The surface this binder covers is mostly helical, a stretch of alanine, valine, leucine and methionine side chains with polar and charged residues toward one end. It belongs to a response regulatory domain-containing protein from the candidate phyla of bacteria, and the binder is a nanobody of 122 residues.

Target sequence: MDILIVDDEAVLAAMVLMMLNGRGYHASVAGDGRRAAEMIKMDPPDLVISDLAMPTMDGLQLLEWLRNHRSLDKVKFMIMTGKQNVLGPLKRHSIEADDSIAKPFTEEQLLAKVIKLIGHPAKKE

Starting nanobody: QVQLVESGGGVVQAGGSLRLSCAASGSNSIIILMAWYRQAPGNVRRLVAAISNGGRPFNYEDSVRGRFTISRDNAENTVSLQMNSLKPEDTAIYYCNVVLESDRVGPQSISWGQGTQVTVSS

Modelled complex:
Amino acid sequence: MDILIVDDEAVLAAMVLMMLNGRGYHASVAGDGRRAAEMIKMDPPDLVISDLAMPTMDGLQLLEWLRNHRSLDKVKFMIMTGKQNVLGPLKRHSIEADDSIAKPFTEEQLLAKVIKLIGHPAKKE
Amino acid sequence: QVQLVESGGGVVQAGGSLRLSCAASGSNSIIILMAWYRQAPGNVRRLVAAISNGGRPFNYEDSVRGRFTISRDNAENTVSLQMNSLKPEDTAIYYCNVVLESDRVGPQSISWGQGTQVTVSS
Repeated sequence: MDILIVDDEAVLAAMVLMMLNGRGYHASVAGDGRRAAEMIKMDPPDLVISDLAMPTMDGLQLLEWLRNHRSLDKVKFMIMTGKQNVLGPLKRHSIEADDSIAKPFTEEQLLAKVIKLIGHPAKKE
Repeated sequence: QVQLVESGGGVVQAGGSLRLSCAASGSNSIIILMAWYRQAPGNVRRLVAAISNGGRPFNYEDSVRGRFTISRDNAENTVSLQMNSLKPEDTAIYYCNVVLESDRVGPQSISWGQGTQVTVSS
């Protein structure tokens, strides 16, 4: 899979999934960070797109988990957020997302960031 | 599991209208999003519009804003696309797709149907 979307809000997650799959990426959804970690271990994506505020295991915990697994250090991580300053605490622990996108966002805004992080979907349709 | 059947395409003159319909069957899971995509010759498939199970549309393609209207019938699991003021640039194969609540919590496989051809002549 190219992209894993991690969000507990069903409509937003479905919308992101449709945008990415409609452009030829192979995207999947996890409803929380615990399920996301399981899916990443089984089939590491090129990119994780995660909301921060989720029950069970939030997006900061997922990022921290990912960065503590050296075999997964190539996995890109982008945060979906409604707030601009949530990344500050992560920097003091040498843990940083590769990018962020502020909600609400357009398809063009999303795709521009995805292409920057992992390139165009040139493999299989 | 889910079967998608698109219909309503055809040939129409510029400025004309068409209404596309898509029926989804074969699943007891809630369909949380239904959408229309289109693929013009030589281009990638692009999202045209989507609509939630609450009936709120998400019209993300600027080129169709004000001309196309997406709607759904939850009782029949049918999504429609009313296309007005059609332009030659709207010529494409139109596909519907869906996201199930069951797809939201695990790996998803999106299967495309055959689509329905829309051809807008000048």

All structures and outcomes here are computed, and none has been confirmed by experiment. Residues are numbered sequentially along each chain, not by an antibody scheme.

At the start, all three of the nanobody's complementarity-determining regions (CDRs) touch the target. Its framework also takes part, with Tyr37 hydrogen-bonding to the backbone of target Met18. Each trial edits the current lead, which is initially the starting design.

Trial 1 combines F58P and D103N. Phe58 in CDR2 rests against target Val11 and Met15, while Asp103 in CDR3 only grazes target Val29. With these edits, the binder is predicted to bind far less strongly. The variant cannot be placed reliably, so its contacts are unknown. Proline removes an aromatic ring and constrains the backbone, which may explain the loss, but the two edits cannot be separated. Neither is kept.

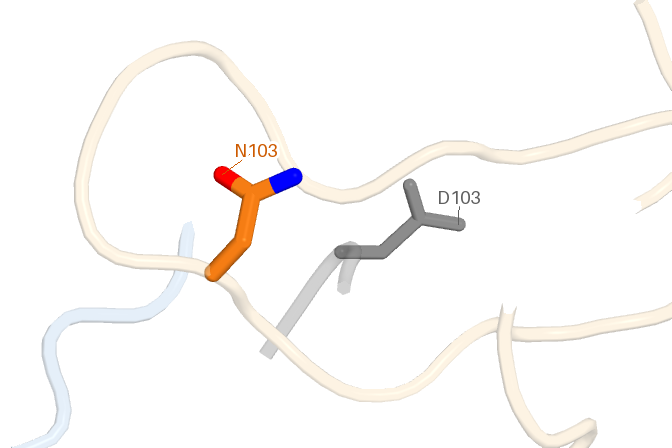
D103N on the earlier design's pose, with the old side chain gray and the new one orange; target residues, blue in close-ups, are too distant to appear here. Each close-up shows one of several predicted models, with close polar atoms joined by dashes; the description keeps to bonds found in a majority of the models.

Trial 2 makes I110V in CDR3, where Ile110 touches target Asn21. The edit leaves predicted binding about the same and is not carried forward. Val110 has no consistent contact, and the pose shifts: binder Pro107 meets target Ala10, Ala14 and Val29, while binder Arg104 leaves target Ala10 and binder Gln108 leaves target Leu17. These gains and losses may roughly cancel.

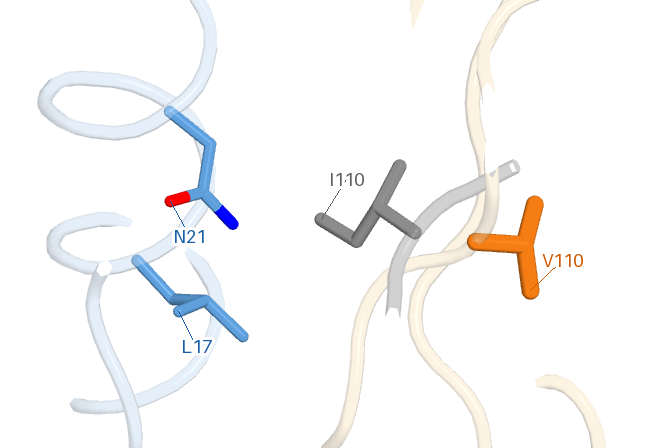
I110V with target Leu17 and Asn21.

Trial 3 makes A35L in CDR1, where the methyl group of Ala35 meets target Met18. This sharply lowers predicted affinity, and the current lead stands. No dependable pose emerges. Leucine is chemically a good partner for methionine, so the likely problem is size, since a gap that fits a methyl group may not admit three more carbons.

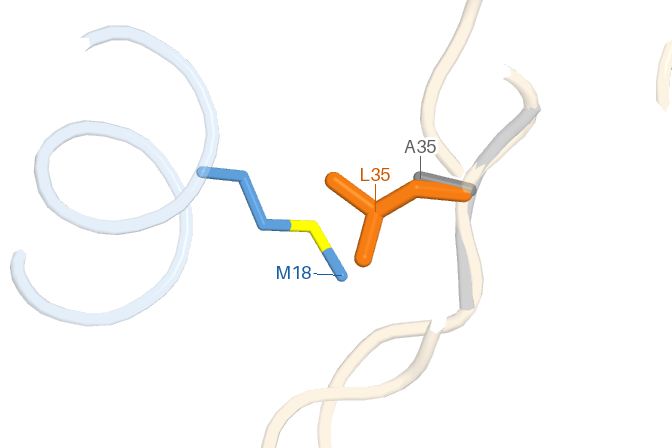
A35L laid onto the earlier design's pose, with target Met18.

Trial 4 pairs L33K with R104K. Leu33 in CDR1 lies against target Ala14, Met15 and Met18, and Arg104 in CDR3 touches target Ala10. The pair appears highly detrimental to modelled binding and is dropped. The binder's placement becomes uncertain. R104K preserves a charge, whereas L33K brings one onto a nonpolar patch, where it would have to shed water. That makes L33K the likelier cause, though it is not tested alone.

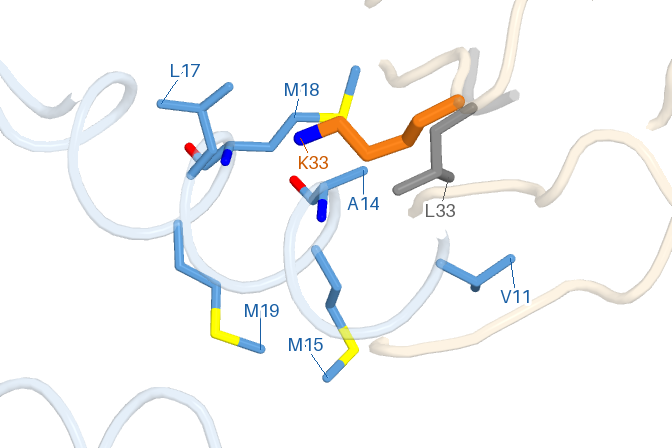
L33K laid onto the earlier design's pose, among target Val11, Ala14, Met15, Leu17, Met18 and Met19.

Trial 5 makes Q108M in CDR3, where Gln108 leans on target Leu17. Edited this way, the binder is expected to bind far more strongly, and it becomes the current lead. Met108 lies across target Ala10, Ala13, Ala14 and Val29. Elsewhere, binder Tyr37 gains a hydrogen bond to target Glu107, binder Asn97 and Ile110 reach target Met18, and binder Arg104 loses target Ala10. Small alanines leave a shallow nonpolar surface, which a flexible methionine probably covers better than a polar amide can.

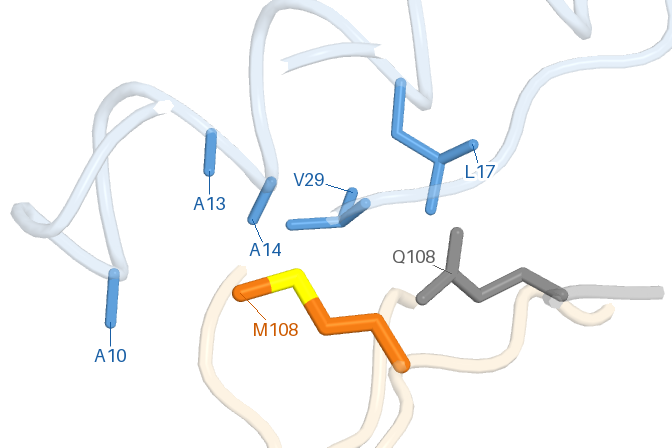
Q108M with target Ala10, Ala13, Ala14, Leu17 and Val29, the old binder laid onto the new pose.

Trial 6 combines F58Q and I110V. Binder Phe58 touches target Val11 and Met15, and binder Ile110 now touches target Met18 and Asn21. Together the edits improve predicted binding, and both join Q108M in the current lead. Gln58 keeps the Met15 contact, Val110 sits against target Leu17 and Asn21, and binder Ala50 and Asn59 also reach Met15. Removing the ring may let CDR2 settle around that methionine. I110V was neutral earlier, but in a different background, so neither edit can take sole credit.

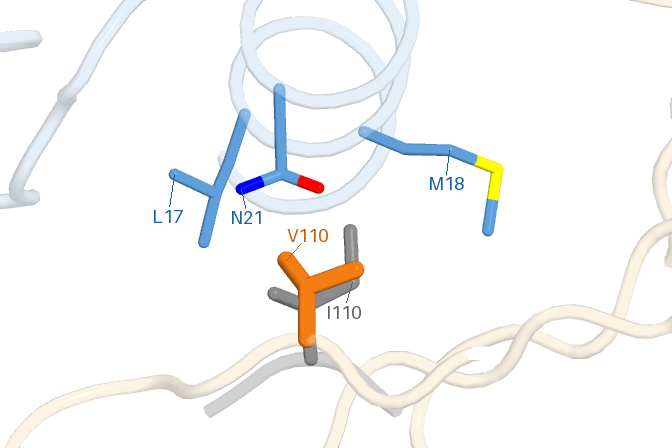
I110V with target Leu17, Met18 and Asn21.

Trial 7 makes L33S and A35L in CDR1. Both original residues touch target Met18, and Leu33 also covers target Ala14 and Met15. Computed affinity falls steeply, so the current lead is unchanged. There is no trustworthy pose to inspect. A35L was already damaging alone, and serine probably gives up nonpolar contact as well, although its share is unknown.

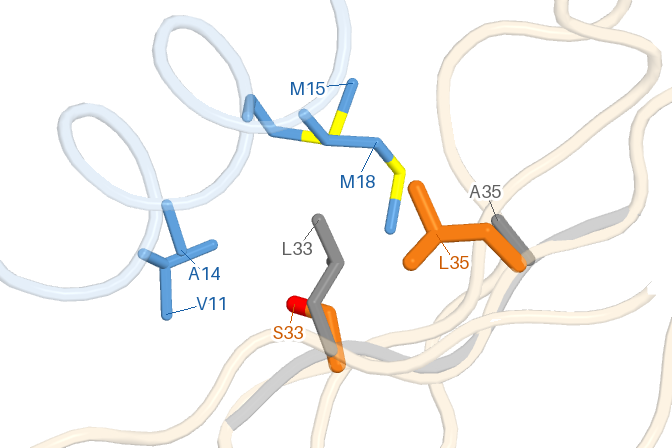
L33S and A35L laid onto the earlier design's pose, with target Val11, Ala14, Met15 and Met18.

Trial 8 introduces S52Y and V110Y. Ser52 in CDR2 touches target Val11, and binder Val110 touches target Leu17 and Asn21. These edits appear strongly detrimental to predicted binding and are discarded. The variant finds no convincing position on the target. Both edits put a large ring where a small side chain already makes contact, so crowding at either site is plausible.

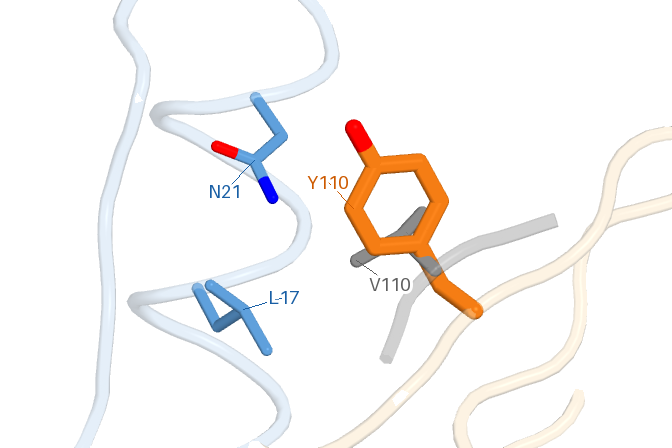
V110Y with target Leu17 and Asn21.

Trial 9 pairs I32K with L33F in CDR1. In the current lead, Ile32 meets target Val11 and Ala14, and Leu33 meets target Ala14, Met15 and Met18. With both edits, the binder is predicted to bind much less strongly, and neither is retained. Its orientation is unresolved. A charge beside nonpolar residues, a rigid ring in a leucine-sized space, or both could be responsible.

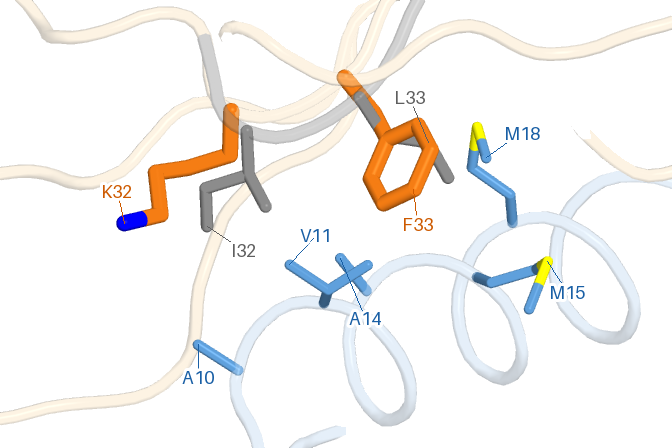
I32K and L33F with target Ala10, Val11, Ala14, Met15 and Met18.

Trial 10 combines A50I and V98Y. Ala50 in CDR2 touches target Met15, while Val98 in CDR3 has no regular partner on the target. The pair makes modelled binding far worse, and the current lead stays. Ile50 contacts target Met18 instead, and Tyr98 gains no steady contact. Binder Ser52 and Gln58 lose target Val11 and Met15, respectively. Binder Arg46 moves away from the like-charged target Arg23, but any relief is evidently outweighed. Isoleucine may push CDR2 off the helix, though tyrosine could also disturb the nanobody itself.

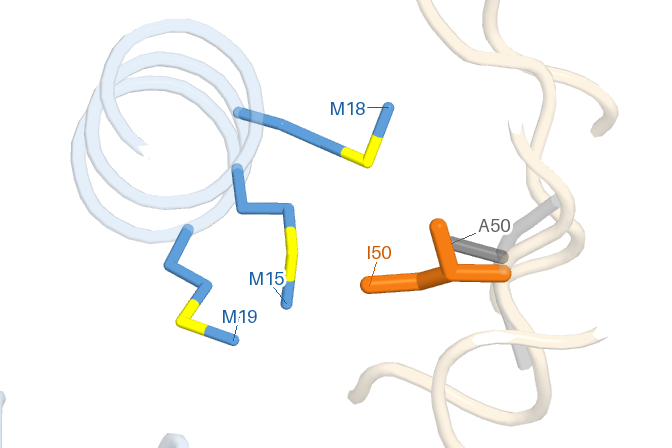
A50I with target Met15, Met18 and Met19.

Trial 11 makes S52D, at the CDR2 serine that touches target Val11. This keeps predicted affinity essentially unchanged, and serine is retained. Asp52 touches the same valine. The position may be exposed enough for a short side chain to keep its charge in water.

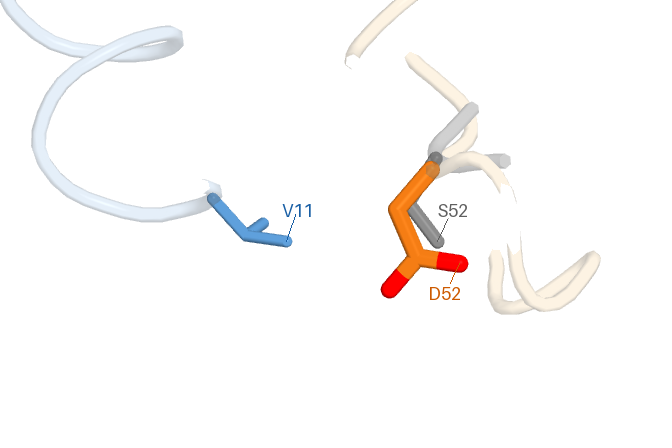
S52D with target Val11.

Trial 12 makes S29D in CDR1, where Ser29 has no persistent contact with the target. The edit appears inconsequential for computed binding and is not adopted. Asp29 does not engage the target either, so its charge probably has little to attract or repel there.

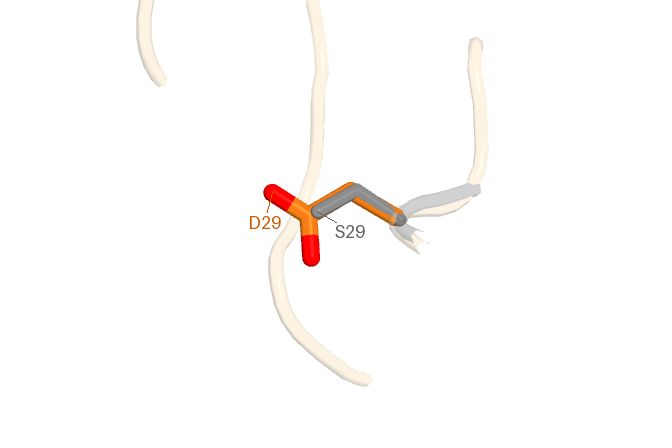
S29D, with no target residue near enough to draw.

Trial 13 combines L33F and S52T. Binder Leu33 covers target Ala14, Met15 and Met18, and binder Ser52 meets target Val11. So edited, the binder is expected to bind far less strongly, and the current lead remains. Phe33 touches Val11, Ala14 and Met15 but not Met18, and Thr52 only brushes Val11. Binder Ala50, Gln58 and Asn59 all lose Met15. The ring may wedge CDR2 away from the helix, which would also fit trial 9, but neither trial isolates L33F.

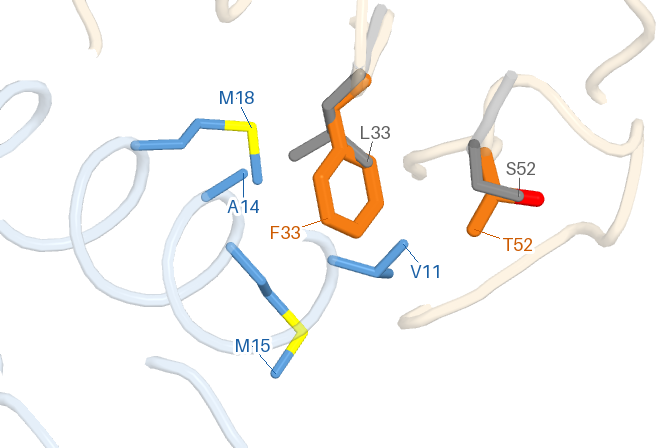
L33F and S52T with target Val11, Ala14, Met15 and Met18.

Trial 14 makes A35R, replacing the CDR1 alanine next to target Met18. The edit makes predicted binding much worse and is rejected. No reliable complex is obtained. Arginine and leucine differ greatly in polarity yet fare similarly here, which points to limited room, with buried charge as a possible added cost.

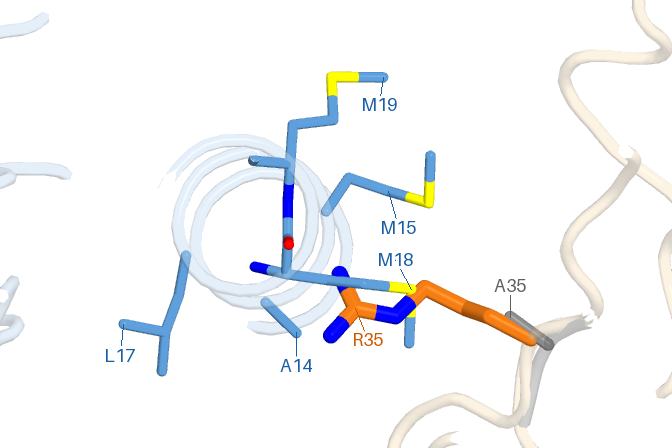
A35R laid onto the earlier design's pose, with target Ala14, Met15, Leu17, Met18 and Met19.

Trial 15 pairs L33I with E101Q. Binder Leu33 lies on target Ala14, Met15 and Met18, while Glu101 in CDR3 makes no lasting target contact. The pair raises predicted affinity, and both edits enter the current lead. Ile33 touches the same residues as leucine did, and Gln101 still lacks a steady partner, so the contacts do not explain the gain. A subtly better fit or the removal of a negative charge could each contribute.

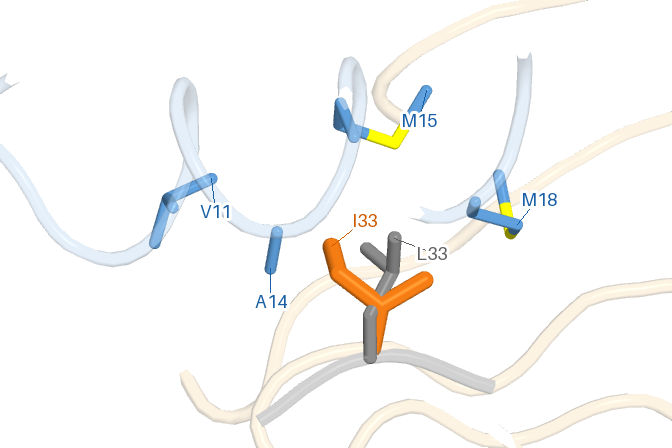
L33I with target Val11, Ala14, Met15 and Met18.

Trial 16 makes S109T in CDR3, where Ser109 only skims target Leu17. The edit appears to matter little for modelled binding and is not kept. Thr109 makes the same marginal contact, suggesting that its extra methyl group finds little to cover.

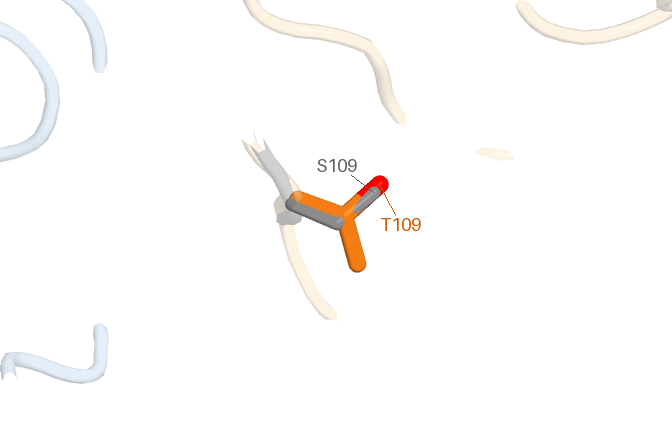
S109T, with no target residue near enough to draw.

The best design overall is the one from trial 15, carrying L33I, F58Q, E101Q, Q108M and I110V. It is predicted to bind far better than the starting nanobody, and its interface is modelled with confidence.

Final nanobody: QVQLVESGGGVVQAGGSLRLSCAASGSNSIIIIMAWYRQAPGNVRRLVAAISNGGRPQNYEDSVRGRFTISRDNAENTVSLQMNSLKPEDTAIYYCNVVLQSDRVGPMSVSWGQGTQVTVSS

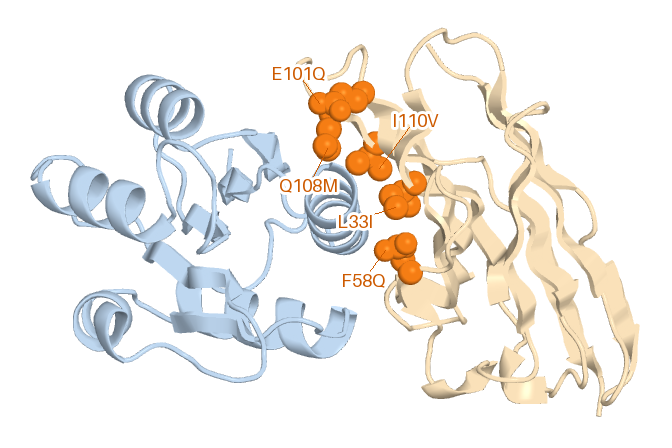
The final complex, with the target pale blue, the binder pale orange and side chains that differ from the start as orange spheres.

The predictions favor a binder that fits closely over the target's nonpolar helix, especially Ala14, Met15 and Met18. Aliphatic side chains at binder positions 32, 33 and 99 cover this center, with alanine at 35 beside Met18. The clearest single gain is methionine at 108, which extends over target Ala10, Ala13 and Val29. In CDR2, the favored arrangement sets small residues at 50 and 52, together with Gln58 and Asn59, around target Val11 and Met15. Binder Val110 covers target Leu17 and Asn21, although it, like Ile33 and Gln58, is favored only as part of a pair of edits. The framework supplies hydrogen bonds, from Tyr37 and Leu47 to target Glu107 and from Trp112 to target Asn21.

The predictions argue most directly against enlarging binder position 35. Paired edits also caution against charged, polar or aromatic residues at 33, lysine at 32, proline at 58, and much added bulk at 50, 52, 98 or 110, while the small changes tried at peripheral positions 29 and 109 offer no computed benefit. The favored side chains are small where the helix comes close and nonpolar where there is hydrophobic surface to cover.